# Tuning a minibinder against a Lactococcus bacteriocin immunity protein

The target was a bacteriocin immunity protein from Lactococcus, a type of protein that protects a bacterium from its own antimicrobial peptides.

Target sequence: MEKFAISNDQEFLEILYNYALNLNIKDRERKIVQLGRKELENKVYSLSVANRMVASFQREAISSRLSKDTSVLYNSLKDYISKNIPLGTPRVAGINAAYDL

Starting design, a helical minibinder of 88 residues: SDEEEKEKELEQIKNLSDEEKKKIINNYITAFENFLDLMIKLGKDEDMQKEISDVIKRLKKELKEGGDLTEILEEAIKFDFKLDDYLN

Predicted structure:
């Protein structure tokens, strides 16, 4: 699956700025990106932001397929989470953690 | 790779205490229940709904009957990876 590495909070924020302007993502996907970006700007812990974004994209993916570009972001966020969180955290955890859209 | 991550996680759980295993198993059950609830509300994929429901029931039964906690947790982790893959 196509993905990119997220190495630090500044890179994460820059990625979200770029995705917010991406013309190829759906409006609801853009809203998720914008909410995540706002939380990072407010210094919310980046793994918490990544987790909420992943949960939000999972809810959207159940309803309808994610756009191709959003799917790349989604897989990259999952990779970021999996490399940085404690043992025994469900990958499909906390669909209730999703943003209210 | 996802297969490498799964194998690493399956190995690491063997070192957990029984109390930690029970807590984590319950976390997985809760996650699966929430996933199922959303699928039911959206009316999506009745076959997957049944599979998730069956897994939840089996995990709860095994936990209640004092089954091998490592095996129960391994089953939960494997199914979590399956659900994650389903979303792609």
């Amino acid at each position: 699956m196509e993905k990119f590495a997220i190495s630090n909070d500044q890179e994460f924020l820059e990625i979200l700025y770029n995705y917010a302007l991406n013309l190829n993502i759906k409006d609801r996907e853009r809203k998720i990106v914008q909410l995540g970006r706002k939380e990072l700007e407010n210094k919310v812990y980046s793994l918490s932001v990544a987790n909420r974004m992943v949960a939000s994209f999972q809810r959207e993916a159940i309803s309808s397929r994610l756009s191709k570009d959003t799917s790349v972001l989604y897989n990259s966020l999952k990779d970021y989470i999996s490399k940085n969180i404690p043992l025994g955290t469900p990958r499909v955890a906390g669909i209730n953690a999703a943003y209210d859209l | 790779s996802d297969e490498e991550e799964k194998e690493k996680e399956l190995e690491q759980i063997k070192n957990l205490s029984d109390e930690e295993k029970k807590k984590i198993i319950n976390n997985y059950i809760t996650a699966f229940e929430n996933f199922l609830d959303l699928m039911i509300k959206l009316g999506k994929d009745e076959d997957m709904q049944k599979e998730i429901s069956d897994v939840i029931k089996r995990l709860k039964k095994e936990l209640k009957e004092g089954g091998d906690l490592t095996e129960i947790l391994e089953e939960a982790i494997k199914f979590d990876f399956k659900l994650d893959d389903y979303l792609n």

The site combined a helical surface of the target, including Ile62 and Lys78, with a loop running through Leu87, Gly88, Pro90, Arg91 and Val92. The binder faced it with its first, second and fourth helices.

Every structure and binding outcome described here was computed, not measured. Each trial was made from, and compared with, the best design so far, called the baseline. Changed residues always belong to the binder.

## Trial 1

The fourth helix received lysine in place of Leu83 and histidine in place of Leu87. The first leucine had rested on target Val92, the second on target Gln58 and Ile62.

The pair was a predicted loss for binding, and the starting design remained the baseline. The binder could no longer be placed reliably on the target. Polar groups probably suited these hydrophobic contacts poorly, though neither change was tested alone.

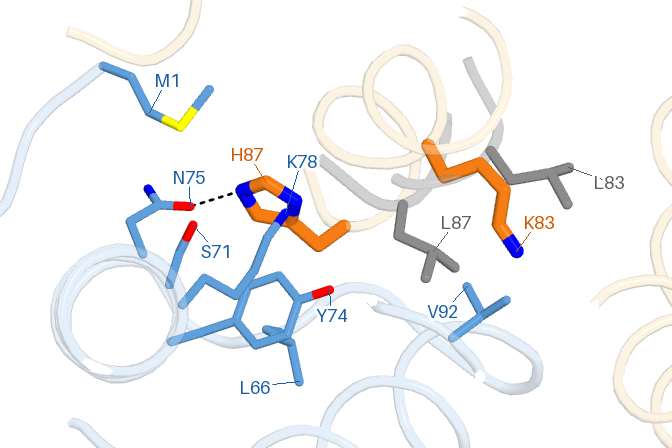
Lysine in place of Leu83 and histidine in place of Leu87, with old side chains gray, new ones orange, and target residues including Tyr74 and Val92 blue. Throughout, dashed lines are the polar contacts of just the one model drawn; a bond that most other predictions lack is treated as absent in the text.

## Trial 2

Valine went in place of Lys44, a loop residue that had lain against target Ile62 and Ser63.

For binding to the target, the change was predicted to be beneficial, and it entered the baseline. Val44 only grazed Ile62, so added contact did not explain the gain. Removing a charge from beside a hydrophobic side chain may have helped.

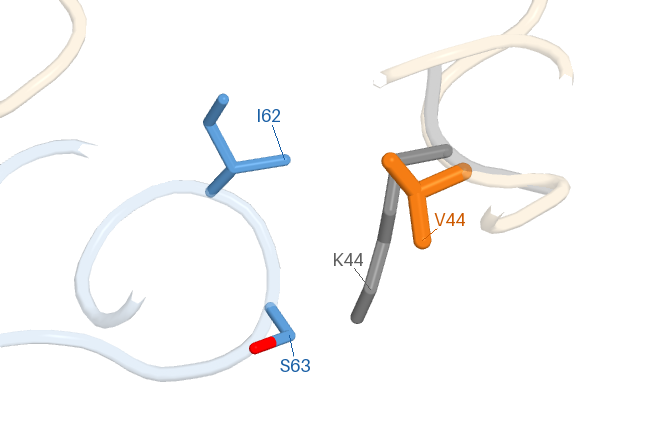
Valine in place of Lys44, with target Ile62 and Ser63.

## Trial 3

The second helix took histidine in place of Phe35, whose ring had spanned target Ile62 and Val92.

After this change, the binder was expected to bind more loosely, so phenylalanine stayed. His35 kept Ile62 but lost Val92. Its smaller, more polar ring was probably a poorer bridge between two hydrophobic side chains.

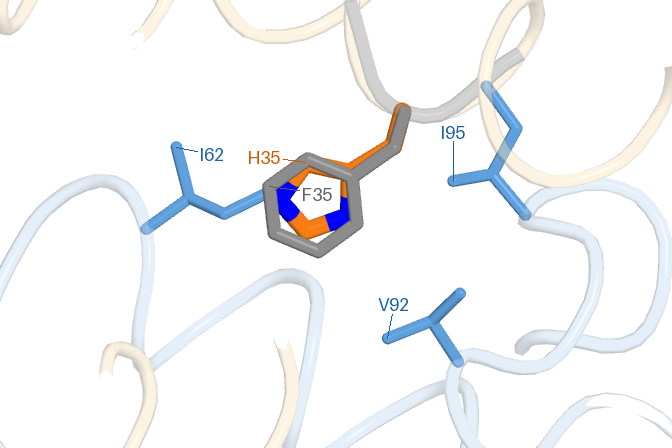
Histidine in place of Phe35, with target Ile62, Val92 and Ile95.

## Trial 4

Arginine was put in place of Asp2, a first-helix residue that had only brushed target Met1.

The change was computed to be binding-neutral and was not kept. Arg2 sat near the like charges of target Lys78 and Arg91, and binder Glu9 lost contact with target Leu87. Any repulsion apparently cost little, perhaps because a side chain near a terminus can move aside.

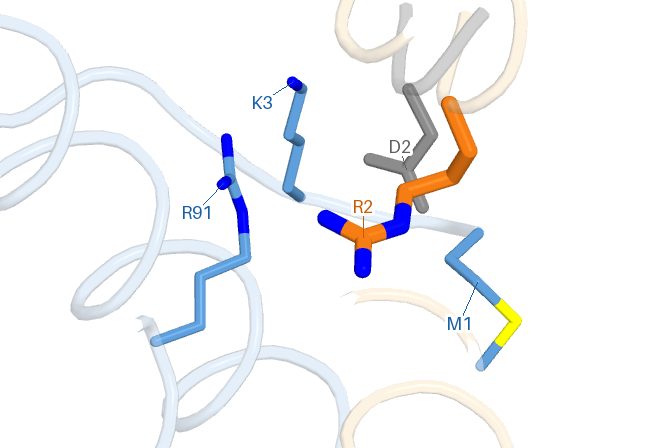
Arginine in place of Asp2, with target Met1, Lys3 and Arg91.

## Trial 5

Next came leucine in place of Asp2, again replacing the residue that skimmed target Met1.

For predicted binding, this was neutral, and the baseline stood. Leu2 found no lasting partner, and binder Asn27 came off target Pro90. With acidic, basic and hydrophobic residues faring alike, position 2 seemed to contribute little.

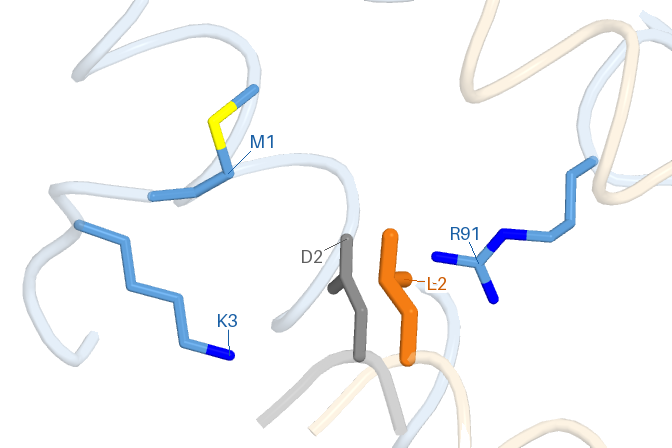
Leucine in place of Asp2, with target Met1, Lys3 and Arg91.

## Trial 6

This trial combined glycine in place of Leu38 with glutamate in place of Gly67. Leu38, in the second helix, had touched target Arg59, Ile62 and Ile95, while Gly67 lay in a loop without a consistent target contact.

After both changes, the binder was predicted to bind more loosely, and neither was kept. Gly38 scarcely reached Ile95, and Glu67 stayed unengaged. Binder Ala31 also lost target Val92 and Ala93, and binder Asp84 stopped packing against target Arg91. Glycine was the likelier cause, since it removes hydrophobic surface and tends to loosen helices, but its effect was not isolated.

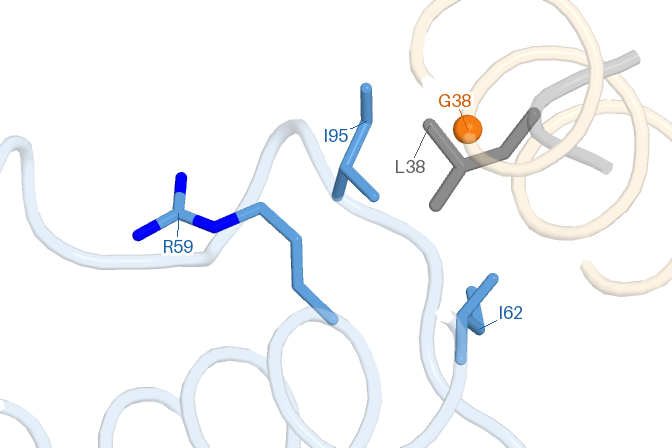
Glycine in place of Leu38, with target Arg59, Ile62 and Ile95.

## Trial 7

Methionine went in place of Tyr28, which had reached from the second helix to target Gly88 and Pro90.

The change was modelled as binding-neutral, so tyrosine remained. Met28 touched only Pro90. Elsewhere, binder Glu9 gained a hydrogen bond to the target's Gly88 backbone, while binder Asn27 lost Pro90. An aromatic ring appeared dispensable here.

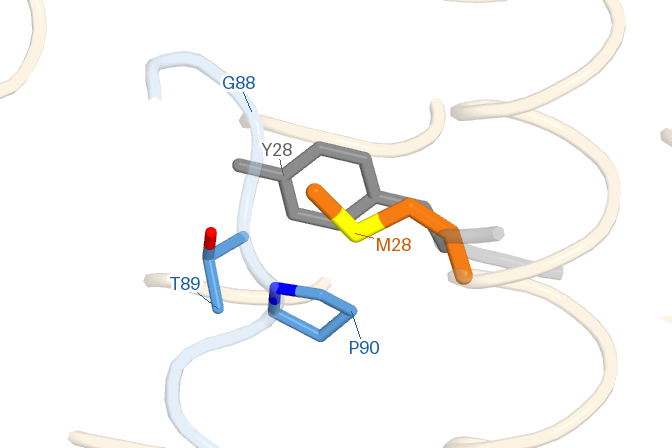
Methionine in place of Tyr28, with target Gly88, Thr89 and Pro90.

## Trial 8

Isoleucine in place of Glu5 came with glutamate in place of Ile24. Glu5, in the first helix, had formed salt bridges with target Lys3 and Arg91, close to the like charge of target Asp79. Ile24, in the second helix, had covered target Gly88.

Together they were a large predicted loss for binding and were dropped. No dependable bound arrangement emerged. The cost could have come from removing the salt bridges, pressing a charge against the target loop, or both.

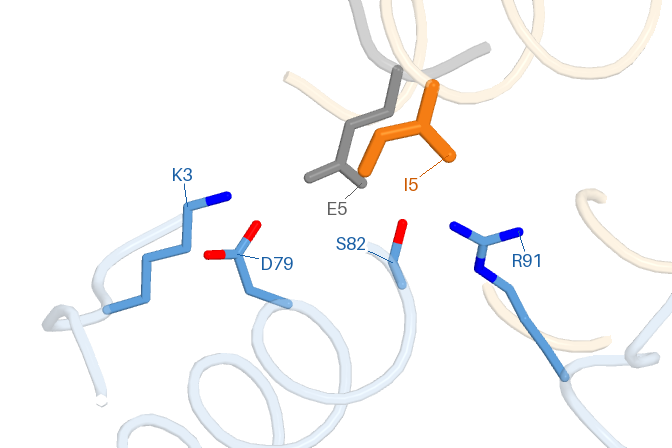
Isoleucine in place of Glu5, with target Lys3, Asp79, Ser82 and Arg91.

## Trial 9

Lysine was tried in place of Tyr28, the ring lying on target Gly88 and Pro90.

After the change, the binder was expected to bind about as before, leaving the baseline unchanged. Lys28 touched both residues and hydrogen-bonded to the Gly88 backbone. Binder Asp84 gained a salt bridge to target Arg91, while binder Glu9 lost target Leu87. Like methionine, lysine has a long nonpolar stretch that could plausibly stand in for the ring.

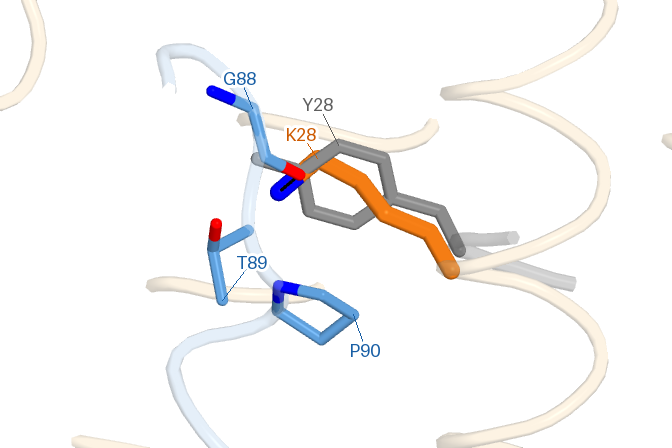
Lysine in place of Tyr28, with target Gly88, Thr89 and Pro90.

## Trial 10

The binder received aspartate in place of Ile24 and valine in place of its own Leu87. The isoleucine had met target Gly88, and the leucine had nestled against target Gln58, Ala61 and Ile62.

This was a large computed loss for binding, and the baseline held. The binder's position became too uncertain to assign contacts. Aspartate may have been costly to bury, and valine is shorter and less suited to helices than leucine, so either could have contributed.

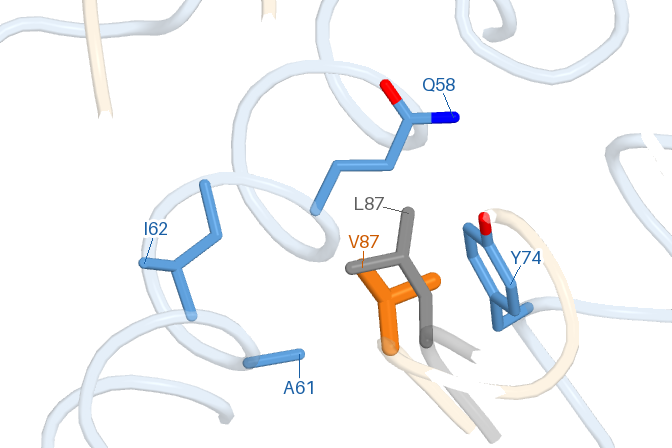
Valine in place of binder Leu87, with target Gln58, Ala61, Ile62 and Tyr74.

## Trial 11

Tryptophan in place of Tyr28 was paired with glutamate in place of Asp84. Tyr28 had covered target Gly88 and Pro90. Asp84, in the fourth helix, had hydrogen-bonded to target Tyr74 and leaned on target Lys78 and Arg91, forming a salt bridge with the lysine.

For binding to the target, the pair was predicted to be detrimental and was set aside. Trp28 kept both contacts. Glu84 kept the packing and salt bridge but lacked the Tyr74 bond, and binder Glu9 lost target Leu87. The two larger side chains may have fitted poorly in combination, but neither could be singled out.

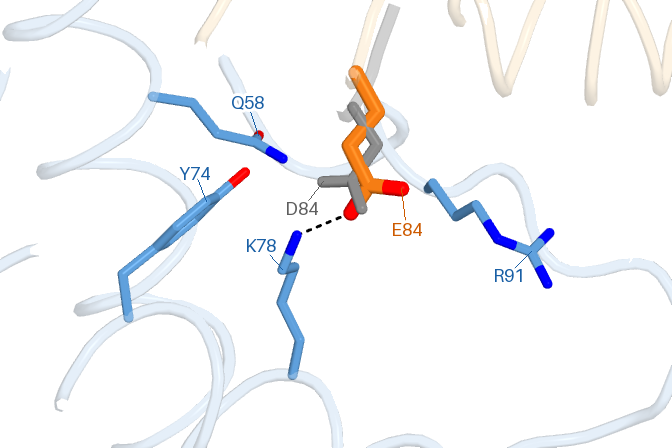
Glutamate in place of Asp84, with target Tyr74, Lys78 and Arg91.

## Trial 12

Alanine went in place of Leu16, a loop residue that had pressed against target Leu87.

After this shortening, the binder was expected to bind more loosely, so leucine was retained. Ala16 made no persistent contact, and binder Glu9 also lost target Leu87. A methyl group was probably too short to replace the hydrophobic contact between two leucines.

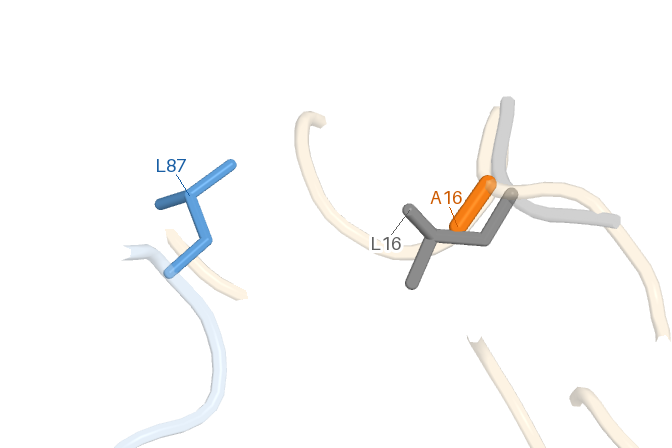
Alanine in place of Leu16, with target Leu87.

## Trial 13

The fourth helix took proline in place of Asp80. The aspartate had sat against target Pro90 and Arg91 and hydrogen-bonded to the backbone of target Arg91 and Val92.

Proline was a large predicted loss for binding and was discarded. The complex had no trustworthy arrangement. Proline lacks a carboxylate to accept hydrogen bonds and also disrupts helices, so it probably damaged both the contact and its support.

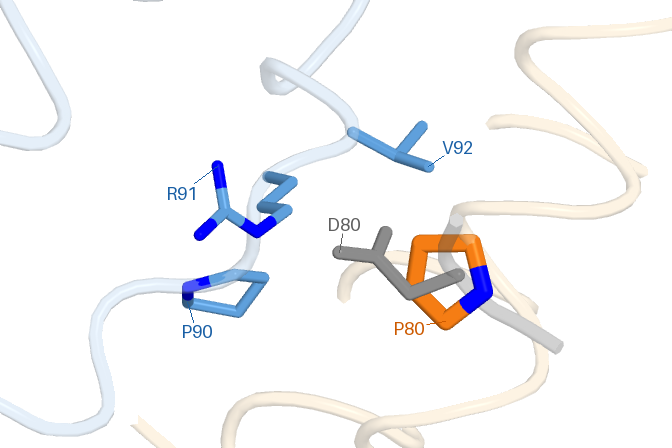
Proline in place of Asp80, with target Pro90, Arg91 and Val92.

## Trial 14

Glutamate in place of Asp80 lengthened the acid that had held the target loop from Pro90 to Val92.

For modelled binding, the change was detrimental, and aspartate stayed. Glu80 kept the packing and backbone hydrogen bonds, but binder Phe32 and Leu83 lost target Val92, and binder Asp84 no longer rested on target Arg91. Accommodating the extra methylene probably eased neighboring surfaces apart.

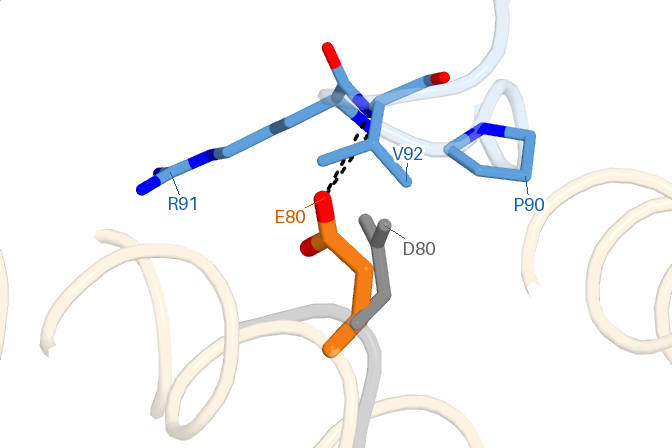
Glutamate in place of Asp80, with target Pro90, Arg91 and Val92.

## Trial 15

Alanine was put in place of Glu9, a first-helix residue that had lain along target Leu87.

After the change, the binder was predicted to bind more loosely, and the baseline stood. Ala9 hardly reached that leucine, although binder Asp2 and Asp84 gained salt bridges to target Arg91. The contacts did not fully explain the result, since Glu9 had lost the same packing in neutral trials.

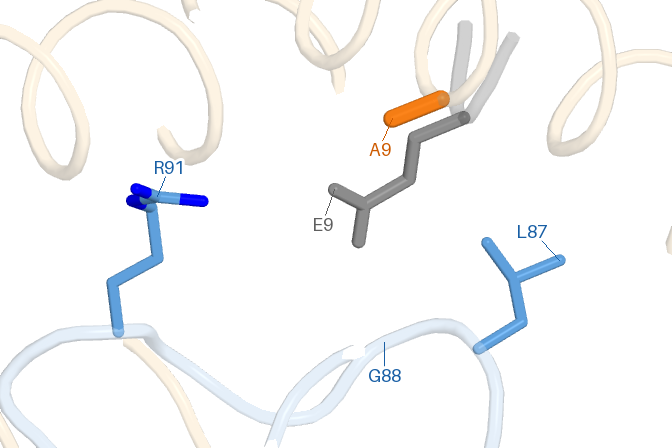
Alanine in place of Glu9, with target Leu87, Gly88 and Arg91.

## Trial 16

Threonine in place of Ala31 was combined with glutamate in place of Asp84. Ala31, in the second helix, had touched target Pro90, Val92 and Ala93. Asp84 had engaged target Tyr74 by a hydrogen bond, Lys78 by packing and a salt bridge, and Arg91 by packing.

The pair was a large predicted gain for binding, and both changes joined Val44 in the baseline. Thr31 met target Pro90, Val92 and Ile95. Glu84 kept the aspartate's interactions, adding packing against Tyr74 and a salt bridge to Arg91. Binder Asn34 gained a hydrogen bond to target Asn96, while binder Glu9 and Ile13 left target Leu87 and binder Phe32 left target Val92.

Threonine's branch and glutamate's reach may together have seated the binder better. Glu84 had also been in the losing pair of trial 11, so its value may depend on its neighbors, and neither change could be credited alone.

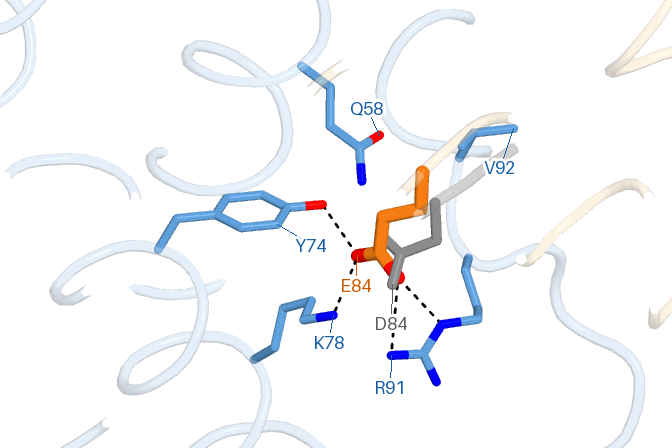
Glutamate in place of Asp84, with target Tyr74, Lys78, Arg91 and Val92.

## Trial 17

Proline in place of Asp80 came with glycine in place of Glu84. Asp80 had gripped the target backbone at Arg91 and Val92, while Glu84 had linked target Tyr74, Lys78 and Arg91.

For binding to the target, the pair was computed to be strongly detrimental and was not kept. The binder could not be positioned with confidence. Proline alone had been very damaging earlier, so it may have sufficed here, leaving glycine's share unknown.

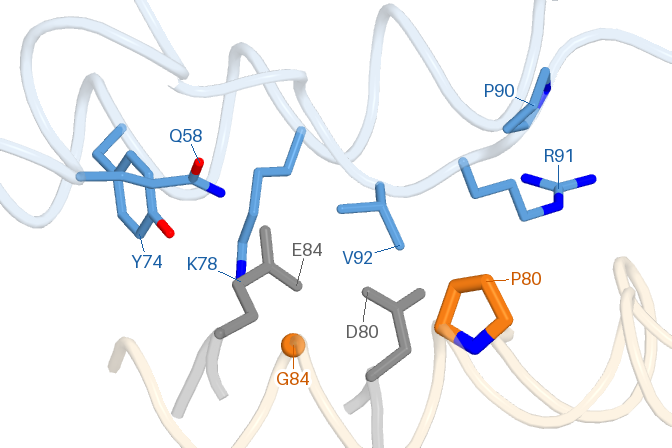
Proline in place of Asp80 and glycine in place of Glu84, with target Tyr74, Lys78, Arg91 and Val92.

## Trial 18

Glutamine went in place of Asn34, and aspartate in place of Leu83. Asn34, in the second helix, had hydrogen-bonded to target Asn96, and Leu83 had rested on target Val92.

After these changes, the binder was expected to bind far more loosely, and the baseline remained. No credible bound structure was obtained. A charge against hydrophobic Val92 was a plausible cause, though this trial alone could not separate the changes.

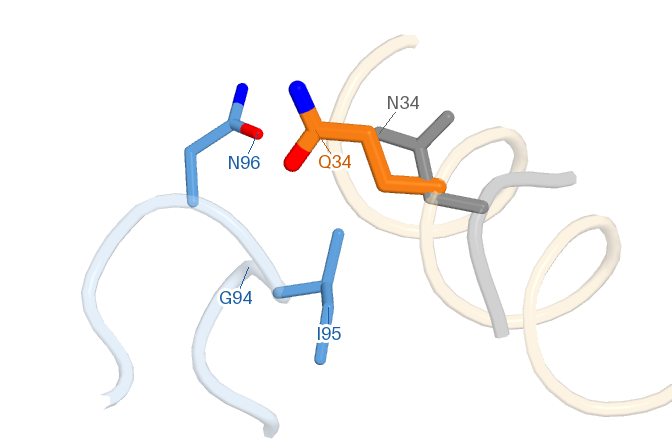
Glutamine in place of Asn34, with target Gly94, Ile95 and Asn96.

## Trial 19

Glutamine in place of Asn34, the partner of target Asn96, was then tried by itself.

It was predicted to be binding-neutral, and asparagine stayed. Gln34 preserved the hydrogen bond, suggesting that either amide could serve. This pointed to aspartate at position 83 as the main problem in trial 18.

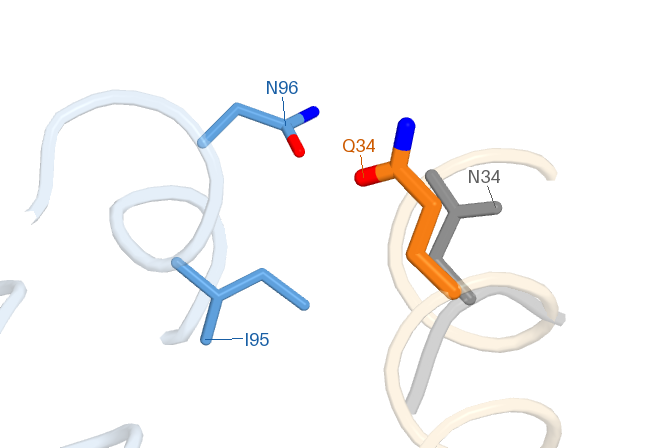
Glutamine in place of Asn34, with target Ile95 and Asn96.

## The resulting design

The best design carried valine in place of Lys44, threonine in place of Ala31 and glutamate in place of Asp84. Its predicted binding was far better than the starting design's, and its interface was modelled with confidence.

Final sequence: SDEEEKEKELEQIKNLSDEEKKKIINNYITTFENFLDLMIKLGVDEDMQKEISDVIKRLKKELKEGGDLTEILEEAIKFDFKLEDYLN

In this model, binder Val44 rested on target Ser63. The binder's C-terminal end was also engaged: its Asp85 and Tyr86 backbones hydrogen-bonded to target Arg65, its Leu87 backbone to that of target Leu66, and its Asn88 to target Ser71 and Asn75.

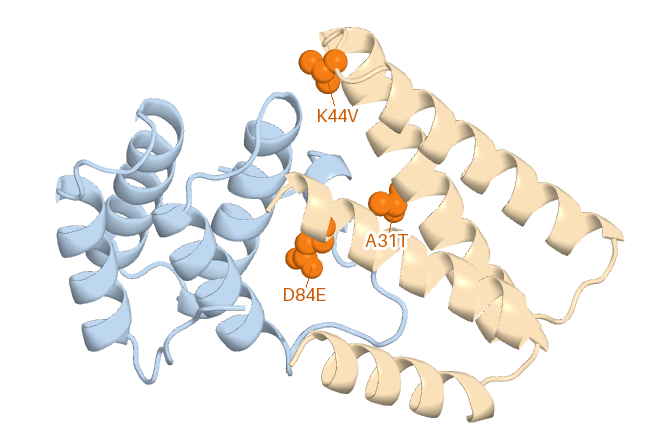
The whole final complex, with the target pale blue, the binder pale orange, and side chains that differ from the start as orange spheres.

## What this target wants from a binder

The predictions favored hydrophobic cover for the target's Ile62, Val92, Ile95 and Leu87. Single changes supported a phenyl ring at binder position 35 and leucine at 16. Paired changes suggested, less directly, keeping leucines at binder positions 38, 83 and 87 and isoleucine at 24. At 44, valine was preferred to lysine.

They also favored well-placed acids on the binder. Position 80 did best with a short aspartate against the target loop's backbone. Glutamate at 84, reaching target Tyr74, Lys78 and Arg91, did well together with threonine at 31. Glutamate was preferred to alanine at 9, and at 5 it supplied a salt bridge to target Arg91, though its worth there was not isolated.

Binder position 2 tolerated varied chemistry, 28 accepted methionine or lysine, and 34 accepted either amide. The predictions argued against shrinking the hydrophobic contact residues, placing charges against target Val92 or at binder position 24, and putting proline or glycine at helical positions that carry the interface.